The target is peptide deformylase from Candidatus Buchananbacteria.

Target sequence: MVTALPLKIHPDPILHQTSRPLTAAEVTSPTIARLILDIEKTMKEHQGIGLAAVQVGQLVRLVLIATKDGSLALLNPAITSYSWKKETGEEGCLSIPNTYAQVKRSVRIKVKALDAKGKPLRFSAEGLFARVIQHEVDHTNGILITDRSKAVTTADQPANGRKR

Starting nanobody, numbered sequentially along the chain: QVQLQESGGGLVQAGGSLRLSCAASGSISSINAMGWYRQAPGKEREFVAGIFSNGFTYYADSVKGRFTISRDNDTVYLQMNSLKPEDTAVYYCAAANRAWSLTGGNMDYWGQGTQVTVSS

The predicted pose of the binder on its target:
Amino acid sequence: MVTALPLKIHPDPILHQTSRPLTAAEVTSPTIARLILDIEKTMKEHQGIGLAAVQVGQLVRLVLIATKDGSLALLNPAITSYSWKKETGEEGCLSIPNTYAQVKRSVRIKVKALDAKGKPLRFSAEGLFARVIQHEVDHTNGILITDRSKAVTTADQPANGRKR
Amino acid sequence: QVQLQESGGGLVQAGGSLRLSCAASGSISSINAMGWYRQAPGKEREFVAGIFSNGFTYYADSVKGRFTISRDNDTVYLQMNSLKPEDTAVYYCAAANRAWSLTGGNMDYWGQGTQVTVSS
Repeated sequence: MVTALPLKIHPDPILHQTSRPLTAAEVTSPTIARLILDIEKTMKEHQGIGLAAVQVGQLVRLVLIATKDGSLALLNPAITSYSWKKETGEEGCLSIPNTYAQVKRSVRIKVKALDAKGKPLRFSAEGLFARVIQHEVDHTNGILITDRSKAVTTADQPANGRKR
Repeated sequence: QVQLQESGGGLVQAGGSLRLSCAASGSISSINAMGWYRQAPGKEREFVAGIFSNGFTYYADSVKGRFTISRDNDTVYLQMNSLKPEDTAVYYCAAANRAWSLTGGNMDYWGQGTQVTVSS
């Protein structure tokens, strides 16, 4: 049964823990297939652009990215290349409500992962897609946007043109 | 500042179609999300559909398959097909400079709304 899972909310210490890689047996298991569906439902209920398994309490290296072609599951994702060109942009996080941070990210990356069927994936990402992947991979390493930036803003404070 | 102007509302028979438009003007270069929300009398405002600048779209379950959101530069459209009386509401356009979610609390700018009335 596919169900939305409770989000883990900062300062829950699980969010700073490193997620373990999935084993080959786990990648194709019904348990992980179910988890992918549950994370997808959770991300959709929050209308989010990305979600990592640790954010729903599962310490495995699994992230989902919302794309125009549907949800993309990345199992055991690794960023194998970072562009020298970087861009600072505002990021939020479903696990840190009403909080935004200015985060510097590479504008282009190369990614290695497995898909939901265990098939190897290799691709380049740029722009917002690259930013979201870097954000979600950080979650698998226990890194939050508040660890990447000291310039953190809450929803009730003015920030560089933002009106709340 | 960003101004949002909705248009395209009106009265339509059940089963009919309408196309809403939302034109954004002002300081629009940093908008990464736009969406449509609606509020029926006596109900809370609810999410209808939204689009991030990278093309990701979300739809409320109640409209999935019937409504399509699209974007052309600084204008966002909502194509509403197979309209039902329960779709009757004021439809609001909203936008955010940098949103990680399309929930209404993440939207920075709101239009004044356009009425959609679906008669049985």

All structures and changes in binding described here were predicted, not measured.

The first round combined Asn54Gly, Asn97Arg and Gly105Asn, and computed binding went down. Asn54, in CDR2, had rested against the target's Leu128, while the two CDR3 positions had no steady partners. Glycine may have given up that packing, but the variant could not be placed reliably, and the starting design remained the incumbent.

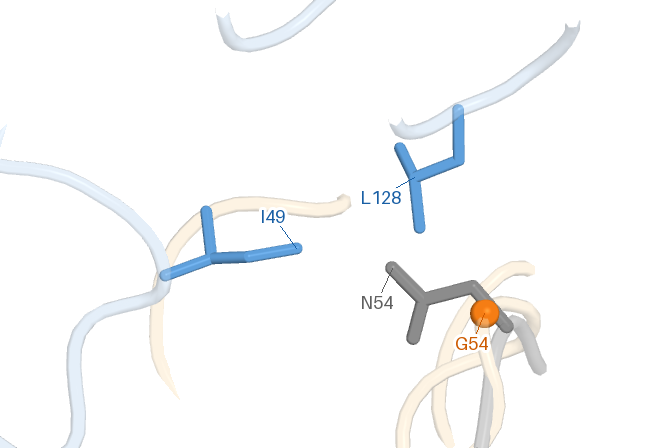
Asn54Gly near target Ile49 and Leu128, with the old side chain gray, the new one orange and target residues blue. Only one of the repeated predictions is pictured each time, with dashes for its possible hydrogen bonds; the discussion ignores those that don't recur across predictions.

Phe52Arg with Tyr58Trp gave a much poorer predicted binder. In CDR2, Phe52 had packed on target Ile49, while Tyr58 lay against Lys44, Gln47 and Gly48 and hydrogen-bonded to the Gly48 backbone. No dependable pose emerged; a charge beside isoleucine and a bulkier ring at 58 were both plausible liabilities.

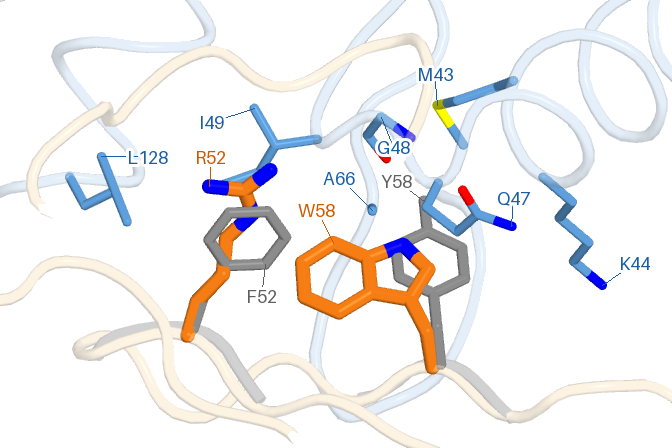
Tyr58Trp and Phe52Arg, laid onto the earlier pose, near target Lys44, Gln47, Gly48 and Ile49.

At the same positions, Phe52Leu and Tyr58Phe were predicted to destabilize the complex greatly. Both side chains were nonpolar, but one had lost its aromatic face and the other its hydroxyl. With the pose uncertain, neither loss could be singled out.

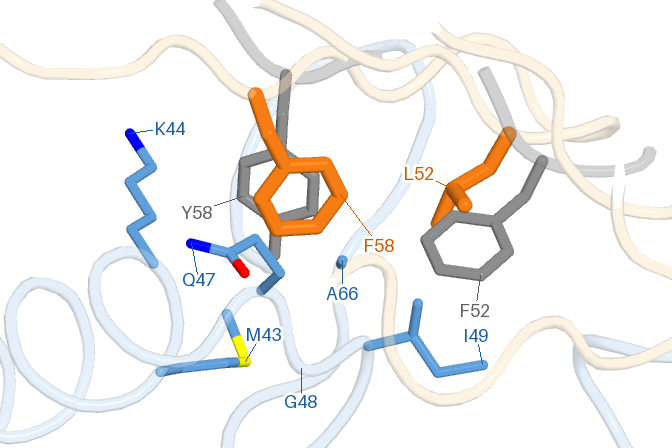
Tyr58Phe and Phe52Leu near target Lys44, Gln47, Gly48 and Ile49.

The next round paired Phe56Asp with Leu102His, and the modelled interface deteriorated sharply. Phe56 had covered target Ala66 and Thr67, and Leu102 had met Gln47 through packing and a backbone hydrogen bond. No convincing pose was found, perhaps because a carboxylate is costly to bury where a phenyl ring had been.

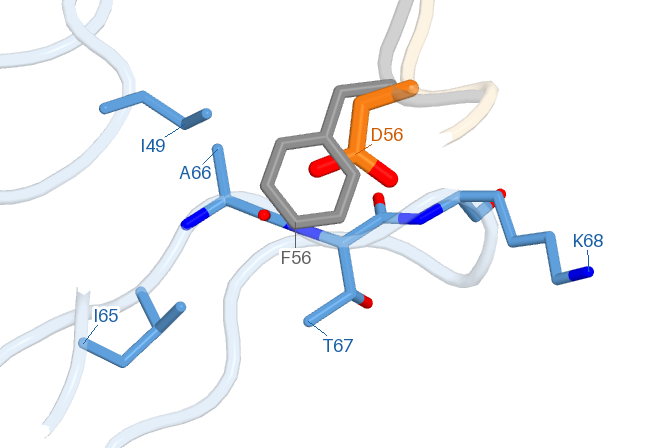
Phe56Asp, laid onto the earlier pose, near target Ala66, Thr67 and Lys68.

Ala33Leu and Asn54Phe produced a better predicted binder, which became the incumbent. Position 33, in CDR1, had no steady contact before or after, whereas position 54 moved from target Leu128 to Ala66, Thr67 and Lys68. The whole pose shifted: binder Phe56 traded Thr67 for Met43 and Lys44, and framework Asp61 formed a salt bridge with target Lys41. Binder Trp100 lost its backbone bond to Ile49 and its packing on Arg131. The added aromatic surface probably contributed, although it was not tested alone.

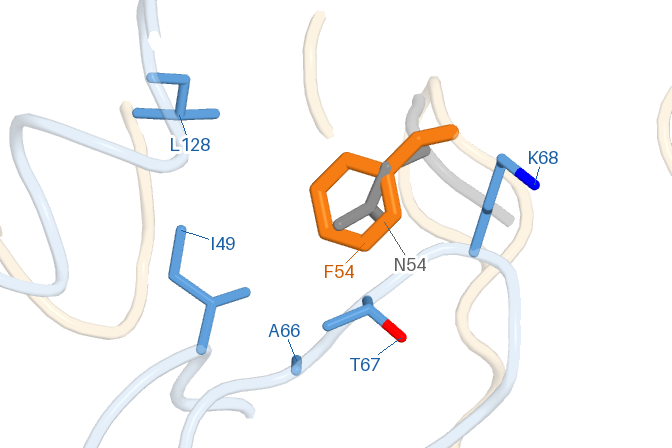
Asn54Phe near target Ala66, Thr67, Lys68 and Leu128, with the old binder laid onto the new pose.

Leu102Asn and Gly105Leu, both in CDR3, were expected to hurt. Leu102 had by then only grazed target Tyr100; asparagine packed on Pro97, Asn98 and Tyr100, hydrogen-bonding to Tyr100 and the backbone of Asn98 and Thr99. Leu105 found no steady partner, and binder Phe54 and Tyr58 lost Lys68 and Gly48 respectively, though other contacts formed. The contacts did not readily explain the decline, but new hydrogen bonds may merely replace those made with water.

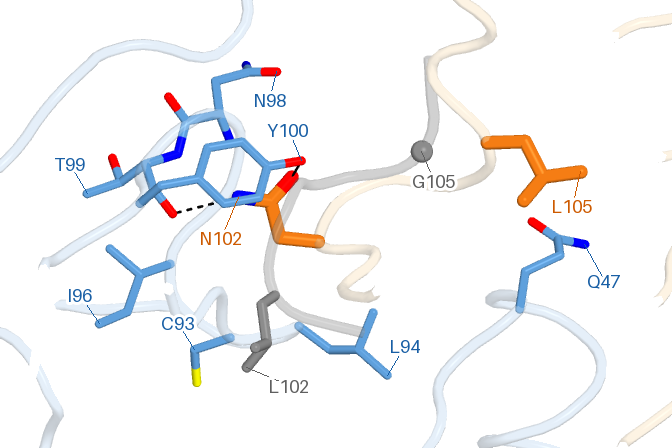
Leu102Asn and Gly105Leu near target Asn98, Thr99 and Tyr100, with the old binder laid onto the new pose.

With Arg98Lys and Met107Leu, computed binding went far down. Arg98 had packed on target Glu90 and Tyr100 and formed a salt bridge with Glu90, while Met107 only brushed Arg162. Lysine keeps the charge but lacks arginine's reach and flat guanidinium group, a possible cause that the unresolved pose could not confirm.

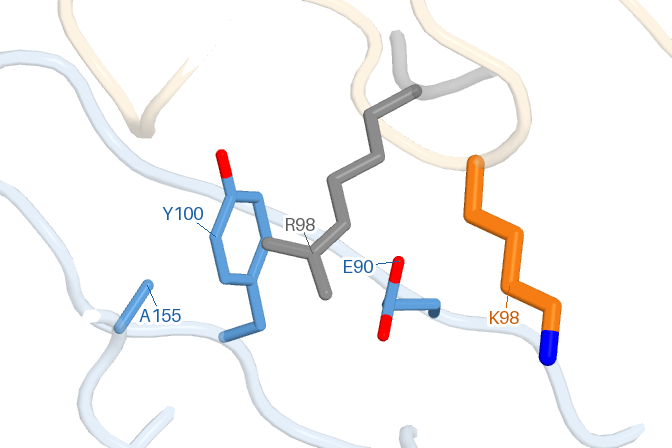
Arg98Lys near target Glu90, Tyr100 and Ala155.

Tyr58Asp together with Thr103Leu made a far poorer predicted binder, with no reliable pose. Thr103 had lacked a steady contact. Aspartate replaced the ring lying against target Lys44, Gln47 and Gly48 with a short, charged group, possibly repelled by nearby Glu45.

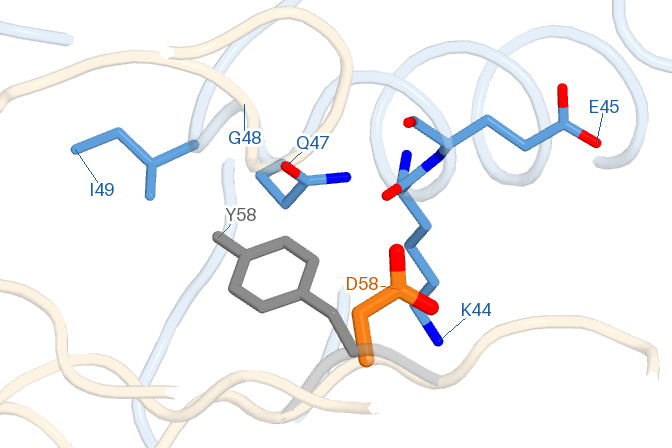
Tyr58Asp, laid onto the earlier pose, near target Lys44, Glu45, Gln47 and Gly48.

Tyr58Glu and Ser101Pro were also predicted to destabilize the complex severely. Glutamate again put an acid at 58, while proline removed a backbone NH and constrained CDR3 where Ser101 had touched target Gly48. Either could account for the lack of a settled pose.

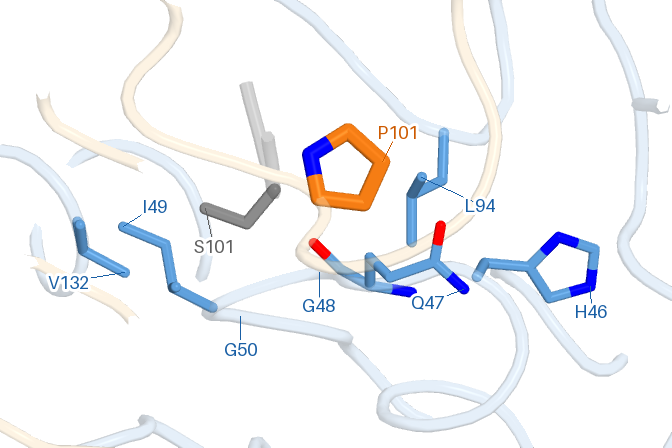
Ser101Pro, laid onto the earlier pose, near target His46, Gln47, Gly48 and Ile49.

The following round brought Ser101Ala, Gly105Asn and Met107Tyr, and the modelled interface improved greatly. Ala101 kept target Gly48 and added Ile49, a fitting neighbor for a methyl group. Positions 105 and 107, previously just skimming Arg162, both hydrogen-bonded to target Gln47; Tyr107 also packed against it, and Asn105 against Pro158. Binder Trp100 regained Arg131. Engaging the glutamine's amide, which both donates and accepts hydrogen bonds, likely helped. All three edits entered the incumbent.

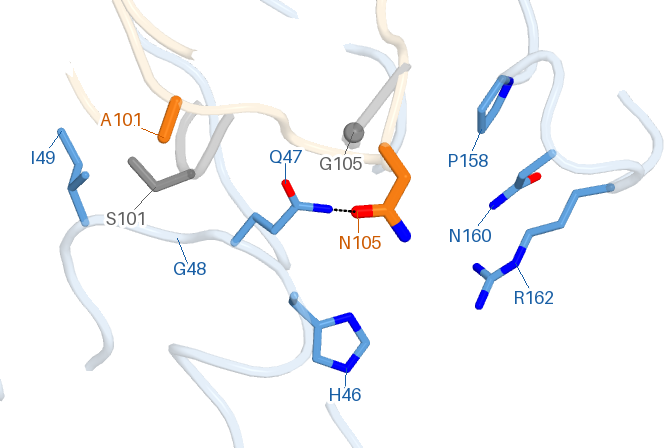
Ser101Ala and Gly105Asn near target Gln47, Gly48, Ile49 and Pro158, with the old binder laid onto the new pose.

Leu33Ile with Tyr107Asn sent computed binding steeply down. Position 33 lost a marginal touch on target Gln47, and position 107 lost both its hydrogen bond and its packing there. Asparagine was presumably too short to stand in for tyrosine.

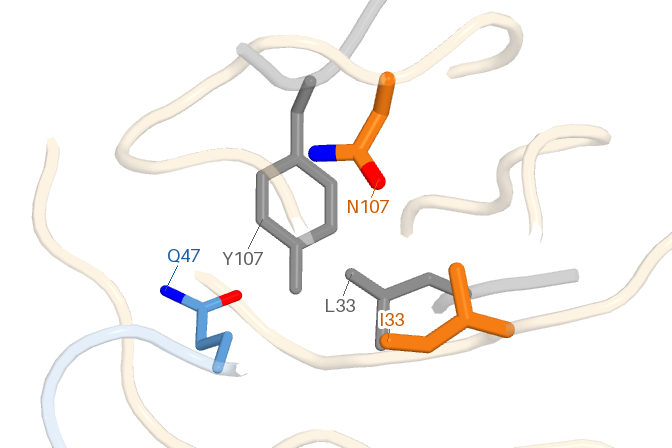
Tyr107Asn and Leu33Ile near target Gln47.

Thr57Glu and Tyr107Gln were expected to hurt badly. Position 57 merely grazed target Lys44 in either form, and Gln107 scarcely reached Gln47. Taken with the previous round, this suggested that polarity at 107 was insufficient without the ring's length and surface.

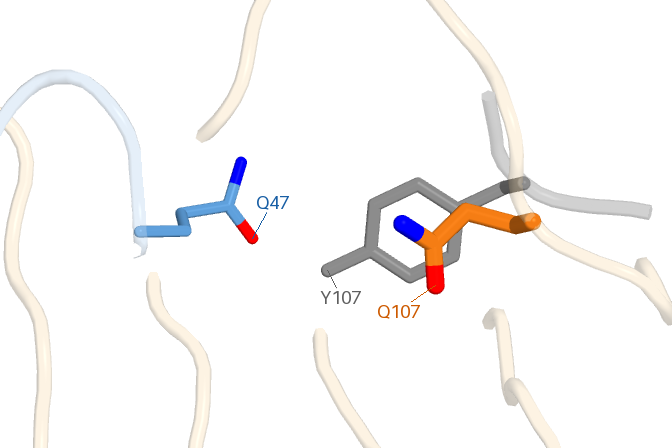
Tyr107Gln near target Gln47.

Tyr58Leu and Asn97Arg were predicted to stabilize the complex, and both joined the incumbent. Leu58 retained packing on target Lys44 and Gln47 but gave up Gly48 and the hydrogen bond; Arg97, like Asn97, had no steady partner. Binder Phe56 recovered Thr67, and Leu102 reached Gly92. Tyrosine's hydrogen bond was thus dispensable in this setting, and a compact nonpolar residue may have let its neighbors settle, though an indirect effect of Arg97 remained possible.

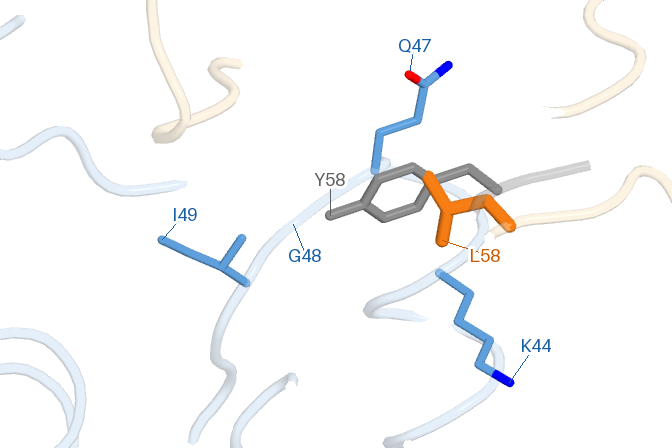
Tyr58Leu near target Lys44, Gln47, Gly48 and Ile49.

After Phe56Tyr and Arg98Ile, the modelled interface deteriorated markedly. Tyr56 held target Ala66, Thr67 and Gly70 but lost Met43 and Lys44. Ile98 still packed on Glu90 and Tyr100 but could form no salt bridge, and binder Trp100 lost a hydrogen bond to the Glu90 backbone. These losses apparently outweighed relief from like-charge encounters, of binder Asp61 with Glu45 and binder Lys64 with Lys41.

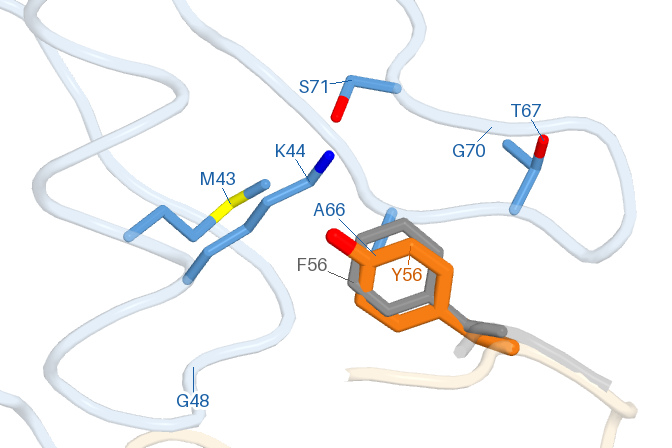
Phe56Tyr near target Met43, Lys44, Ala66, Thr67 and Gly70.

Gly55Pro with Leu58Arg yielded a much poorer predicted binder, without a trustworthy pose. Gly55 had only brushed target Lys68, but proline may have distorted the CDR2 turn. Arginine brought positive charge to the spot where leucine had packed on target Lys44 and Gln47.

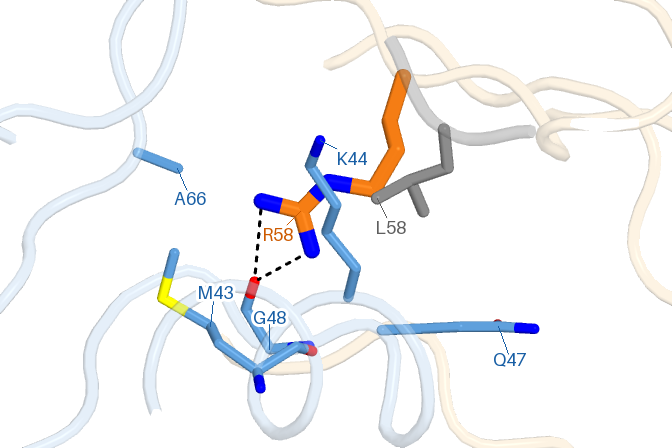
Leu58Arg near target Met43, Lys44, Gln47 and Gly48.

The best design carried Ala33Leu, Asn54Phe, Tyr58Leu, Asn97Arg, Ser101Ala, Gly105Asn and Met107Tyr. It was a far better predicted binder than the start, with a confidently modelled interface.

Its sequence: QVQLQESGGGLVQAGGSLRLSCAASGSISSINLMGWYRQAPGKEREFVAGIFSFGFTLYADSVKGRFTISRDNDTVYLQMNSLKPEDTAVYYCAAARRAWALTGNNYDYWGQGTQVTVSS

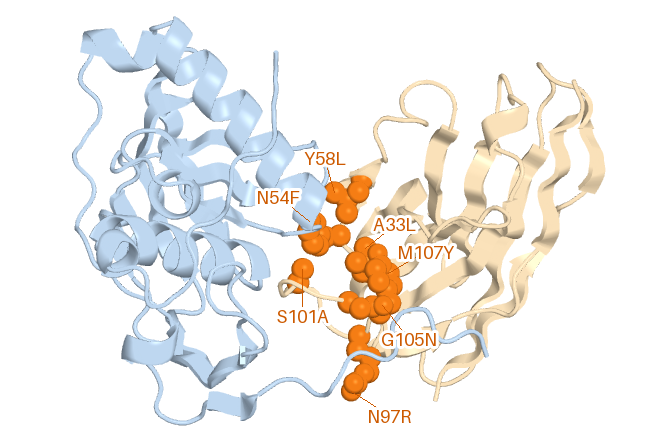
The whole final complex, with the target pale blue, the binder pale orange and side chains that differ from the start as orange spheres.

Against this target, the predictions favored a nonpolar CDR2: phenylalanines at 52, 54 and 56 covering target Ile49, Ala66, Thr67, Leu128 and Met43, with leucine at 58 against Lys44 and Gln47. In CDR3 they favored arginine at 98 to pair with target Glu90, a small alanine at 101, leucine at 102, and tyrosine at 107, which joined framework Tyr37 and Phe47 around target Gln47. Binder Trp100, never edited, lay against Ile49, Glu91, Gly92 and the helix bearing Arg131, Val132 and His135, while binder Asn106 hydrogen-bonded to target Tyr100.

The predictions disfavored designs with charge at 52, 56 or 58, proline at 55 or 101, a replacement for Arg98, or a shorter amide in place of Tyr107. Since every edit came with others, these preferences remain inferences, best supported at 58, 98 and 107, where different substitutions pointed the same way.